The target is the putative ATP-dependent RNA helicase TDRD12 of Bombyx mori.

Target sequence: LSKPKICWSQNKNTVKLKILIAGIEDYKLKIEDRAVAFSANHCDVEYGFKLELYGVVDVNKSRHSNKGQYVLVTMTKLMCRNWLALT

Starting antibody Fv, with heavy (HC) and light (LC) chains each numbered sequentially: VH: QVQLVQSGAEVKKPGASVKVSCKAFGYTFTGYYMHWVRQAPGQGLEWVGWINPNYGYTKYAQKFQGRVTMTRDTSISTAYMELSRLRSDDTAVYYCARWDEDWDFGAFDIWGQGTMVTVSS VL: DIQMTQSPSSVSASVGDRVTIACRASQDISSYLNWYQQRPGKAPQLLIYAASSLQSGVPSRFSGSGSGTDFTLTINSLQPEDFATYYCQQYDSFPYTFGGGTKLEIK

This is the structural model for those sequences.
């Protein structure tokens, strides 16, 4: 199971995660209070990961989309503070 | 000066193929995705696809899948779009456009001048 | 695919007028929306990115607003060079899609 390259950024309210797989058709993404899970089958390669997040997120105010060049995950923090790390 | 310069107008018969070129000037060609967008006469803009010029990866809009091929030659900073099995409703101006992105916000900040492709009997 | 609906399809206005152009997305696209201007016979040019950020070199009479599904381009004090067609474009989700355009004509 291949782990895609990821990068992330934040502000006090939000954590953004880029999943760097270009041109995927379908994927599954699940956001939980303190975890995010990804899976996709792309070009005959199975991709997946699960991250245990540093802080707690508001699932109902979090979203994701296929941006074409990557999948973007935008998670709203439950506590408006900078995280020391993604995980 | 940053610019994209496209090849000249083409007149083709139905069933033929056309290959349009787009030469980049004034920036690092491999650092930005190149997209192709077309516009039929008197109509709006329609996205055709993109190419990653560094690795050659491509993605096409579903309606063009199987008929379009996007390529590039990094040694001359040039992108190409080839459209096969032409039909009259492929008559359009074809633009190349650079996608400039700052983390998650991006836009087509530089466009070529356009290449008119006319498909007629 | 996300459908982008522009309204009106055309507007007649005079130099000096204020014009607003609407763009509605079929789903929430956050602020991942751009505006382009296309003068007759020319390639499109970027005006606004990230819904409200003015591209370098674009006059301040242009402004963009909105997020989610409803977006507006406003042109204050129209100039003769502003008579063109305007397109919104979303990039929240692949594939990228454009609105149908709004043609701004001189009255």
């Amino acid at each position: 199971l291949s782990k895609p390259k990821i990068c992330w950024s934040q502000n006090k309210n939000t954590v953004k995660l880029k999943i760097l797989i270009a041109g995927i058709e379908d994927y599954k993404l699940k956001i939980e209070d303190r975890a995010v899970a990804f899976s996709a089958n792309h070009c005959d390669v199975e991709y997946g990961f699960k991250l245990e997040l540093y802080g707690v997120v508001d699932v109902n105010k979090s979203r994701h989309s296929n941006k074409g060049q990557y999948v973007l995950v935008t998670m709203t923090k439950l506590m408006c503070r900078n995280w020391l790390a993604l995980t | 000066q940053v610019q994209l310069v496209q090849s000249g107008a083409e007149v083709k018969k139905p069933g033929a193929s056309v290959k349009v070129s787009c030469k980049a000037f004034g920036y690092t060609f491999t650092g930005y995705y190149m997209h192709w967008v077309r516009q039929a006469p008197g109509q709006g803009l329609e996205w055709v696809g993109w190419i990653n010029p560094n690795y050659g990866y491509t993605k096409y809009a579903q309606k063009f899948q199987g008929r379009v091929t996007m390529t590039r030659d990094t040694s001359i900073s040039t992108a190409y779009m080839e459209l096969s099995r032409l039909r009259s409703d492929d008559t359009a101006v074809y633009y190349c456009a650079r996608w400039d992105e700052d983390w998650d916000f991006g836009a087509f900040d530089i466009w070529g001048q356009g290449t008119m492709v006319t498909v007629s009997s | 695919d996300i459908q982008m609906t522009q309204s009106p399809s055309s507007v007649s206005a005079s130099v000096g007028d204020r014009v607003t152009i609407a763009c509605r997305a079929s789903q929430d696209i956050s602020s991942y929306l751009n505006w382009y201007q296309q003068r007759p016979g020319k390639a499109p040019q970027l005006l606004i990115y990230a819904a409200s950020s003015l591209q370098s070199g674009v006059p301040s009479r242009f402004s963009g607003s909105g997020s989610g599904t409803d977006f507006t381009l406003t042109i204050n004090s129209l100039q003769p060079e502003d008579f063109a067609t305007y397109y919104c474009q979303q990039y929240d989700s692949f594939p990228y899609t454009f609105g149908g355009g709004t043609k701004l004509e001189i009255k």

All complexes here are computer models, and the binding outcomes drawn from them are predictions rather than measurements.

## Mutant 1: HC 55 and 57

With serine in place of HC Tyr55 and tryptophan in place of HC Tyr57, the antibody is predicted to bind more tightly than the starting design. Neither CDR-H2 position makes a lasting contact with the target before or after, so the contacts do not explain the gain. This mutant becomes the parent, on which further substitutions are made.

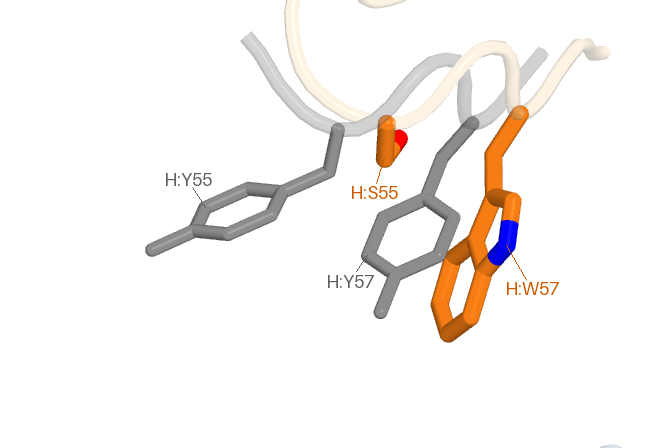
Serine in place of HC Tyr55 and tryptophan in place of HC Tyr57, with old side chains gray and new ones orange; target residues, blue in close-ups, are too distant to appear. The close-ups each come from a single predicted structure, whose polar contacts are dashed; the text goes by what most predictions agree on, which may be fewer bonds.

## Mutant 2: HC 52 and 57

Aspartate in place of HC Asn52, with tyrosine in place of HC Trp57, leaves predicted binding about the same. The restored tyrosine rests against target Ala22, a contact the tryptophan lacks, while position 52 has no stable partner. An added contact need not improve a design, and the parent is kept.

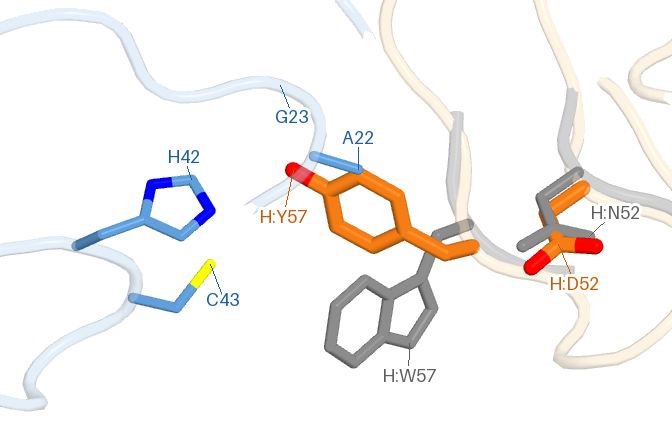
Aspartate in place of HC Asn52 and tyrosine in place of HC Trp57, with target Ala22, Gly23, His42 and Cys43.

## Mutant 3: HC 52 and 57 again

Serine in place of HC Asn52, again with tyrosine in place of HC Trp57, is computed to be slightly favorable. The tyrosine meets target Ala22, and HC Lys59 now leans on target Gly23. Only position 52 differs from mutant 2, so a small neutral residue may suit it better than an acid, although neither holds the target. Both substitutions are carried forward.

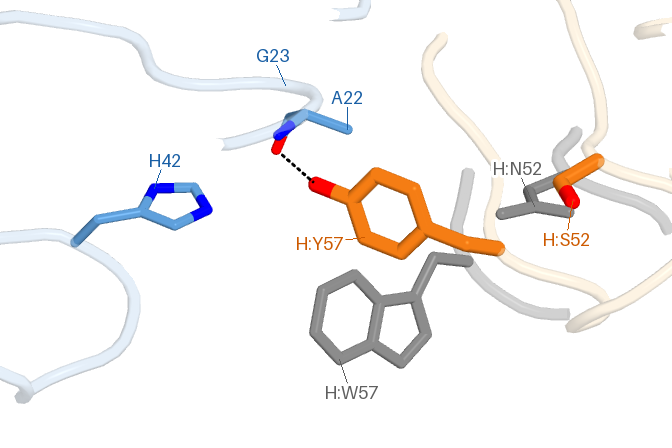
Serine in place of HC Asn52 and tyrosine in place of HC Trp57, with target Ala22, Gly23 and His42.

## Mutant 4: HC 52 and LC 91

Asparagine in place of HC Ser52, plus phenylalanine in place of LC Tyr91, is computed to be neutral. Residue 91, in CDR-L3, hydrogen-bonds to target Lys67 through its backbone, and the bond survives removal of the ring's hydroxyl. The parent stays.

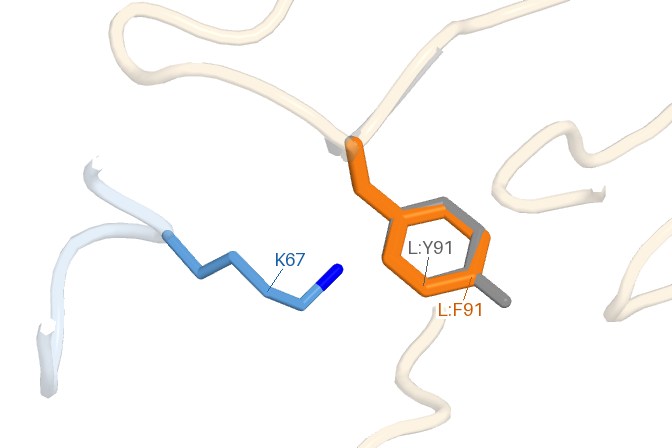
Phenylalanine in place of LC Tyr91, beside target Lys67.

## Mutant 5: HC 52 and 106

Combining asparagine in place of HC Ser52 with alanine in place of HC Gly106, in CDR-H3, makes little predicted difference. Neither position engages the target, but contacts shift elsewhere. HC Trp50 gains target Gly68 and Gln69, and HC Trp103 reaches target Leu17 while losing its backbone hydrogen bonds to Lys18 and Tyr70. HC Lys59 stops leaning on target Gly23. These shifts may cancel, and the mutant is set aside.

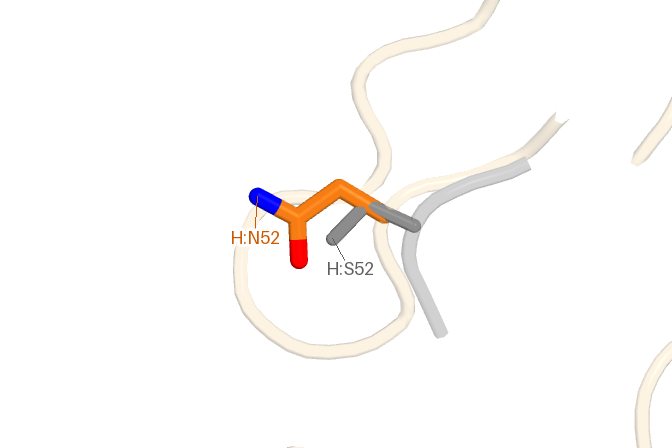
Asparagine in place of HC Ser52, with no target residue close enough to draw.

## Mutant 6: HC 31 and 52

A mutant with glutamate in place of HC Gly31 and asparagine in place of HC Ser52 is predicted to bind much like the parent. The new acid in CDR-H1 finds no stable partner on the target, nor does the asparagine. Neither is adopted.

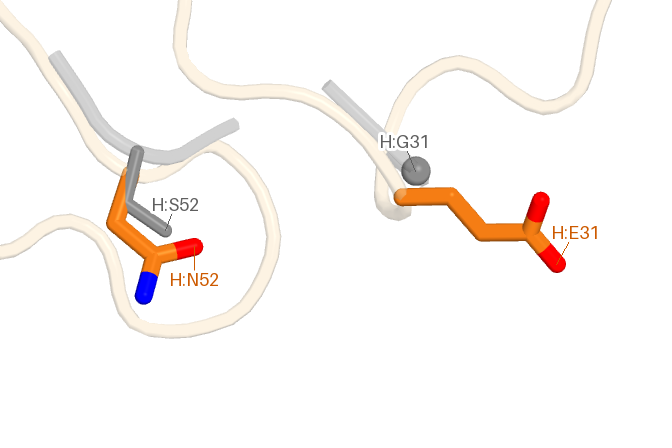
Glutamate in place of HC Gly31 and asparagine in place of HC Ser52, with no target residue nearby.

## Mutant 7: HC 52 and LC 31

With asparagine in place of HC Ser52 and aspartate in place of LC Ser31, the antibody is predicted to bind slightly more tightly. Neither residue holds the target directly. HC Trp50 picks up target Gly68 and Gln69, but it also does so in mutant 5 without a net benefit. Because mutants 4 to 6 share the asparagine, the CDR-L1 aspartate is the likelier contributor, perhaps through long-range attraction to target Arg63 and Lys67. This is the new parent.

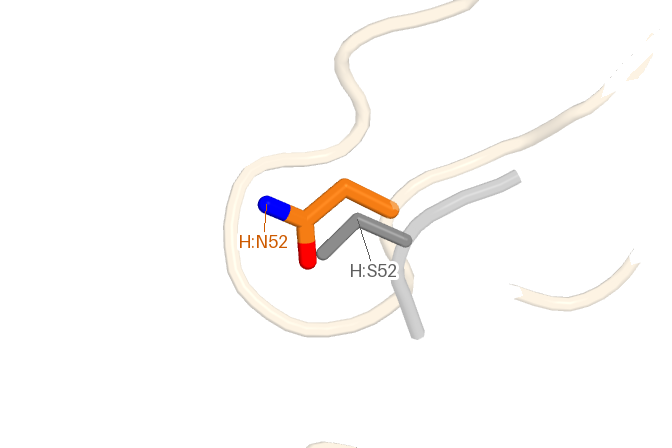
Asparagine in place of HC Ser52, with no target residue within drawing range.

## Mutant 8: LC 30 and 31

Tyrosine in place of LC Ser30, with serine in place of LC Asp31, is computed to be neutral. The ring lies against target Arg63, which Ser30 only grazes, and LC Asp92 gains a salt bridge and a backbone hydrogen bond to target Lys67. In apparent exchange, backbone hydrogen bonds from LC Asp28 to target Arg63 and from HC Asp104 to target Lys67 disappear, as does packing between HC Lys59 and target Glu25. The parent is retained.

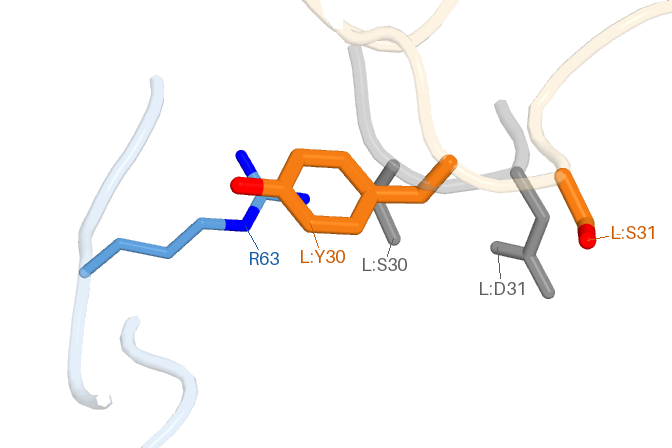
Tyrosine in place of LC Ser30 and serine in place of LC Asp31, beside target Arg63.

## Mutant 9: HC 62 and 100, LC 51

Together, lysine in place of HC Gln62, serine in place of HC Asp100 and serine in place of LC Ala51 are computed to be unfavorable. These sites, in the framework, CDR-H3 and CDR-L2 respectively, make no lasting target contact, so the effect is probably indirect. HC Glu101 loses its hydrogen bond to target Tyr70, and packing is lost at target Gly23 and Glu25. New contacts with target Ala22 and Gln69 apparently fail to compensate, and the mutant is dropped.

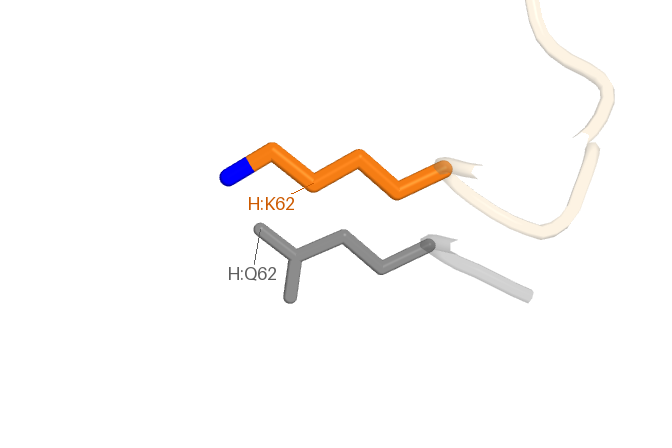
Lysine in place of HC Gln62, with no target residue nearby.

## Mutant 10: HC 55 and LC 31

With threonine in place of HC Ser55 and serine in place of LC Asp31, the antibody is predicted to bind slightly more weakly. Neither site has a stable target partner, yet HC Trp50 parts from target Gln69 and HC Asp104 loses its backbone hydrogen bond to target Lys67. Either substitution could be responsible, and the parent stands.

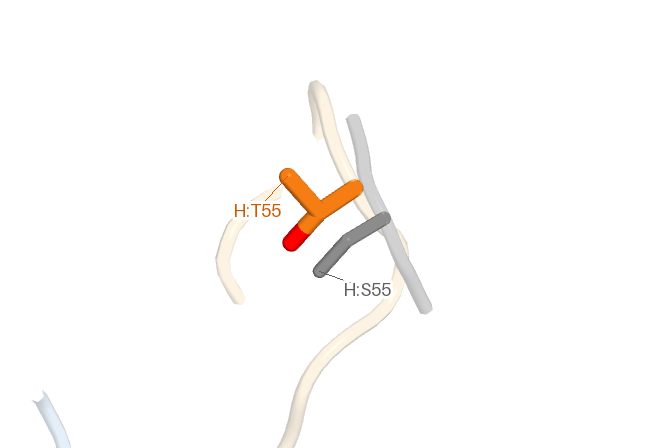
Threonine in place of HC Ser55, with no target residue close enough to draw.

## Mutant 11: HC 55 and LC 31 again

Glutamate in place of HC Ser55, again with serine in place of LC Asp31, leaves predicted binding essentially unchanged. Neither residue engages the target, and HC Trp50 loses target Gly68 and Gln69. As in mutant 8, the aspartate is removed without a net cost, suggesting that its benefit is small. The parent is kept.

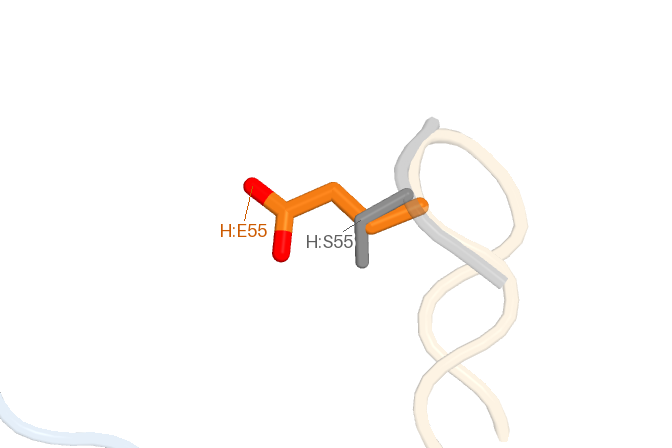
Glutamate in place of HC Ser55, with no target residue in view.

## Mutant 12: HC 33 and 100, LC 93

A mutant carrying tryptophan in place of HC Tyr33, serine in place of HC Asp100 and tryptophan in place of LC Ser93 is predicted to bind more tightly. In CDR-L3, Ser93 only brushes target Ser65 and Asn66, whereas the broad indole ring covers both and reaches target Tyr27. In CDR-H1, Trp33 keeps the tyrosine's contact with target Gln69, while HC position 100 still has no partner.

Elsewhere, LC Asp92 gains a salt bridge to target Lys67 and HC Asp104 meets target Leu72, while CDR-H2 gives up some packing at target Gly23 and Glu25. Extra surface buried by LC Trp93 is a plausible explanation, but no mutant isolates it. All three substitutions enter the parent.

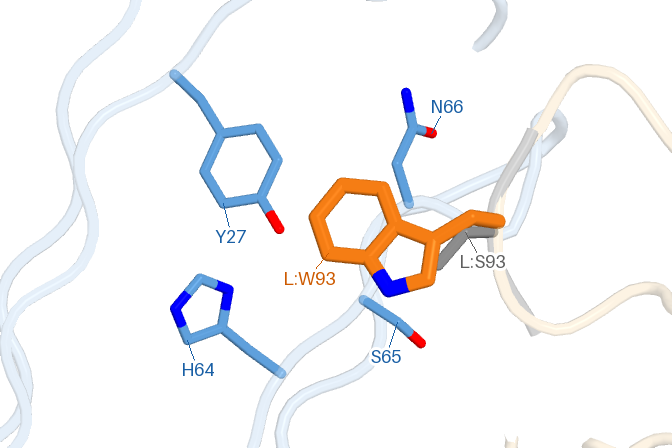
Tryptophan in place of LC Ser93, with target Tyr27, His64, Ser65 and Asn66.

## Mutant 13: LC 92

Leucine in place of LC Asp92 is computed to be strongly unfavorable. In the parent, this CDR-L3 aspartate forms salt bridges with target Arg63 and Lys67 and hydrogen-bonds to target Ser65 through both backbone and side chain. The mutant cannot be placed reliably on the target, so its contacts are unknown. Leucine has neither charge nor a polar side chain, which probably leaves this basic patch unsatisfied. The aspartate stays.

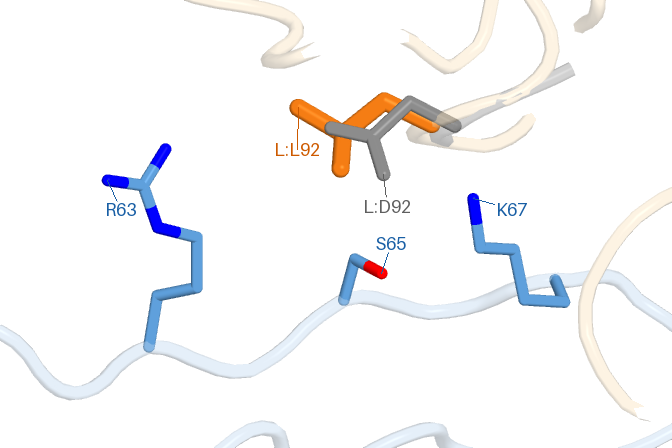
Leucine in place of LC Asp92, with target Arg63, Ser65 and Lys67.

## Mutant 14: HC 59 and LC 94

With aspartate in place of HC Lys59 and asparagine in place of LC Phe94, the antibody is predicted to bind more weakly. The CDR-H2 lysine forms a salt bridge with target Glu25 and rests on Gly23, whereas aspartate loses the bridge and only skims the glycine. HC Tyr57 also loses its hydrogen bond to the backbone of target Ala22.

LC Asn94 preserves the phenylalanine's main-chain hydrogen bond with target Asn66 and its contact with Gly68. The charge reversal is therefore the likelier cause, though it is not tested alone. Neither substitution is kept.

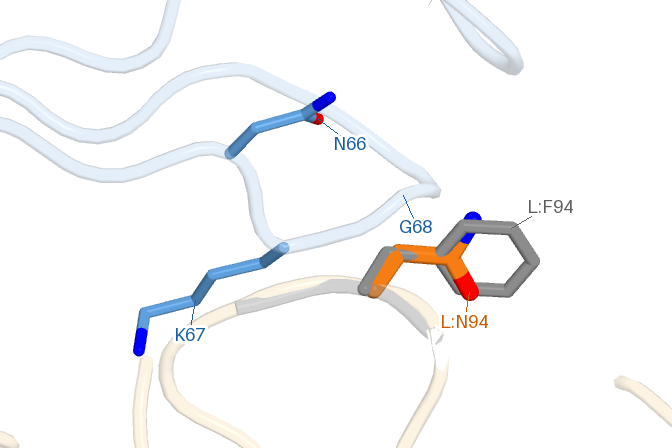
Asparagine in place of LC Phe94, with target Asn66, Lys67 and Gly68.

## The resulting antibody

Mutant 12 is the best design overall and is predicted to bind far more tightly than the starting antibody. It differs from the start by HC Trp33, Ser55 and Ser100, and LC Asp31 and Trp93.

Final sequence: VH: QVQLVQSGAEVKKPGASVKVSCKAFGYTFTGYWMHWVRQAPGQGLEWVGWINPNSGYTKYAQKFQGRVTMTRDTSISTAYMELSRLRSDDTAVYYCARWSEDWDFGAFDIWGQGTMVTVSS VL: DIQMTQSPSSVSASVGDRVTIACRASQDISDYLNWYQQRPGKAPQLLIYAASSLQSGVPSRFSGSGSGTDFTLTINSLQPEDFATYYCQQYDWFPYTFGGGTKLEIK

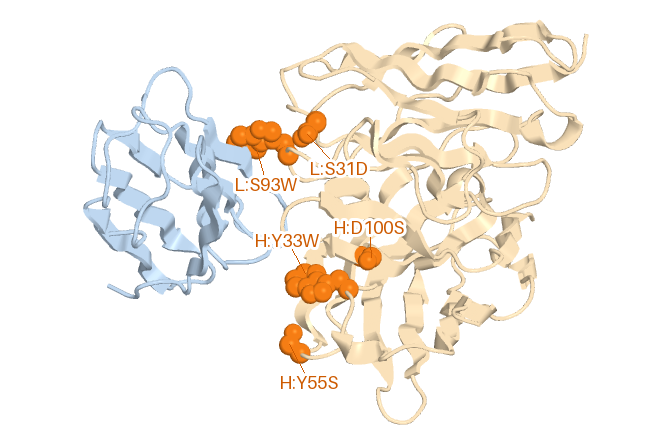
The final complex, with the target pale blue, the antibody pale orange and side chains that differ from the start as orange spheres.

## What the predictions favor

The clearest preference is for an acidic side chain at LC 92, where aspartate pairs with target Arg63 and Lys67. Aromatic residues surround it in the best model: LC Trp93 against target Tyr27, Ser65 and Asn66, LC Tyr32 against target Lys67 and Leu72, and LC Tyr96 bonded to the Lys67 backbone. LC 94 holds target Asn66 through its main chain, leaving its side-chain preference unsettled.

On the heavy chain, the predictions favor keeping a positive charge at HC 59, opposite target Glu25. The rings of HC Trp33, Trp50 and Tyr57 cover target loops at Gln69, Gly68 and Ala22. HC Trp103 lies across target strand residues Cys7 to Ser9, Lys16 and Lys18, and HC Asp104 pairs with Lys16, though neither position is tested by substitution.

The predictions argue against a hydrophobic replacement such as leucine at LC 92 and, less certainly, an acid at HC 59. Positions without direct contacts also deserve care, since substitutions there can shift predicted binding in either direction.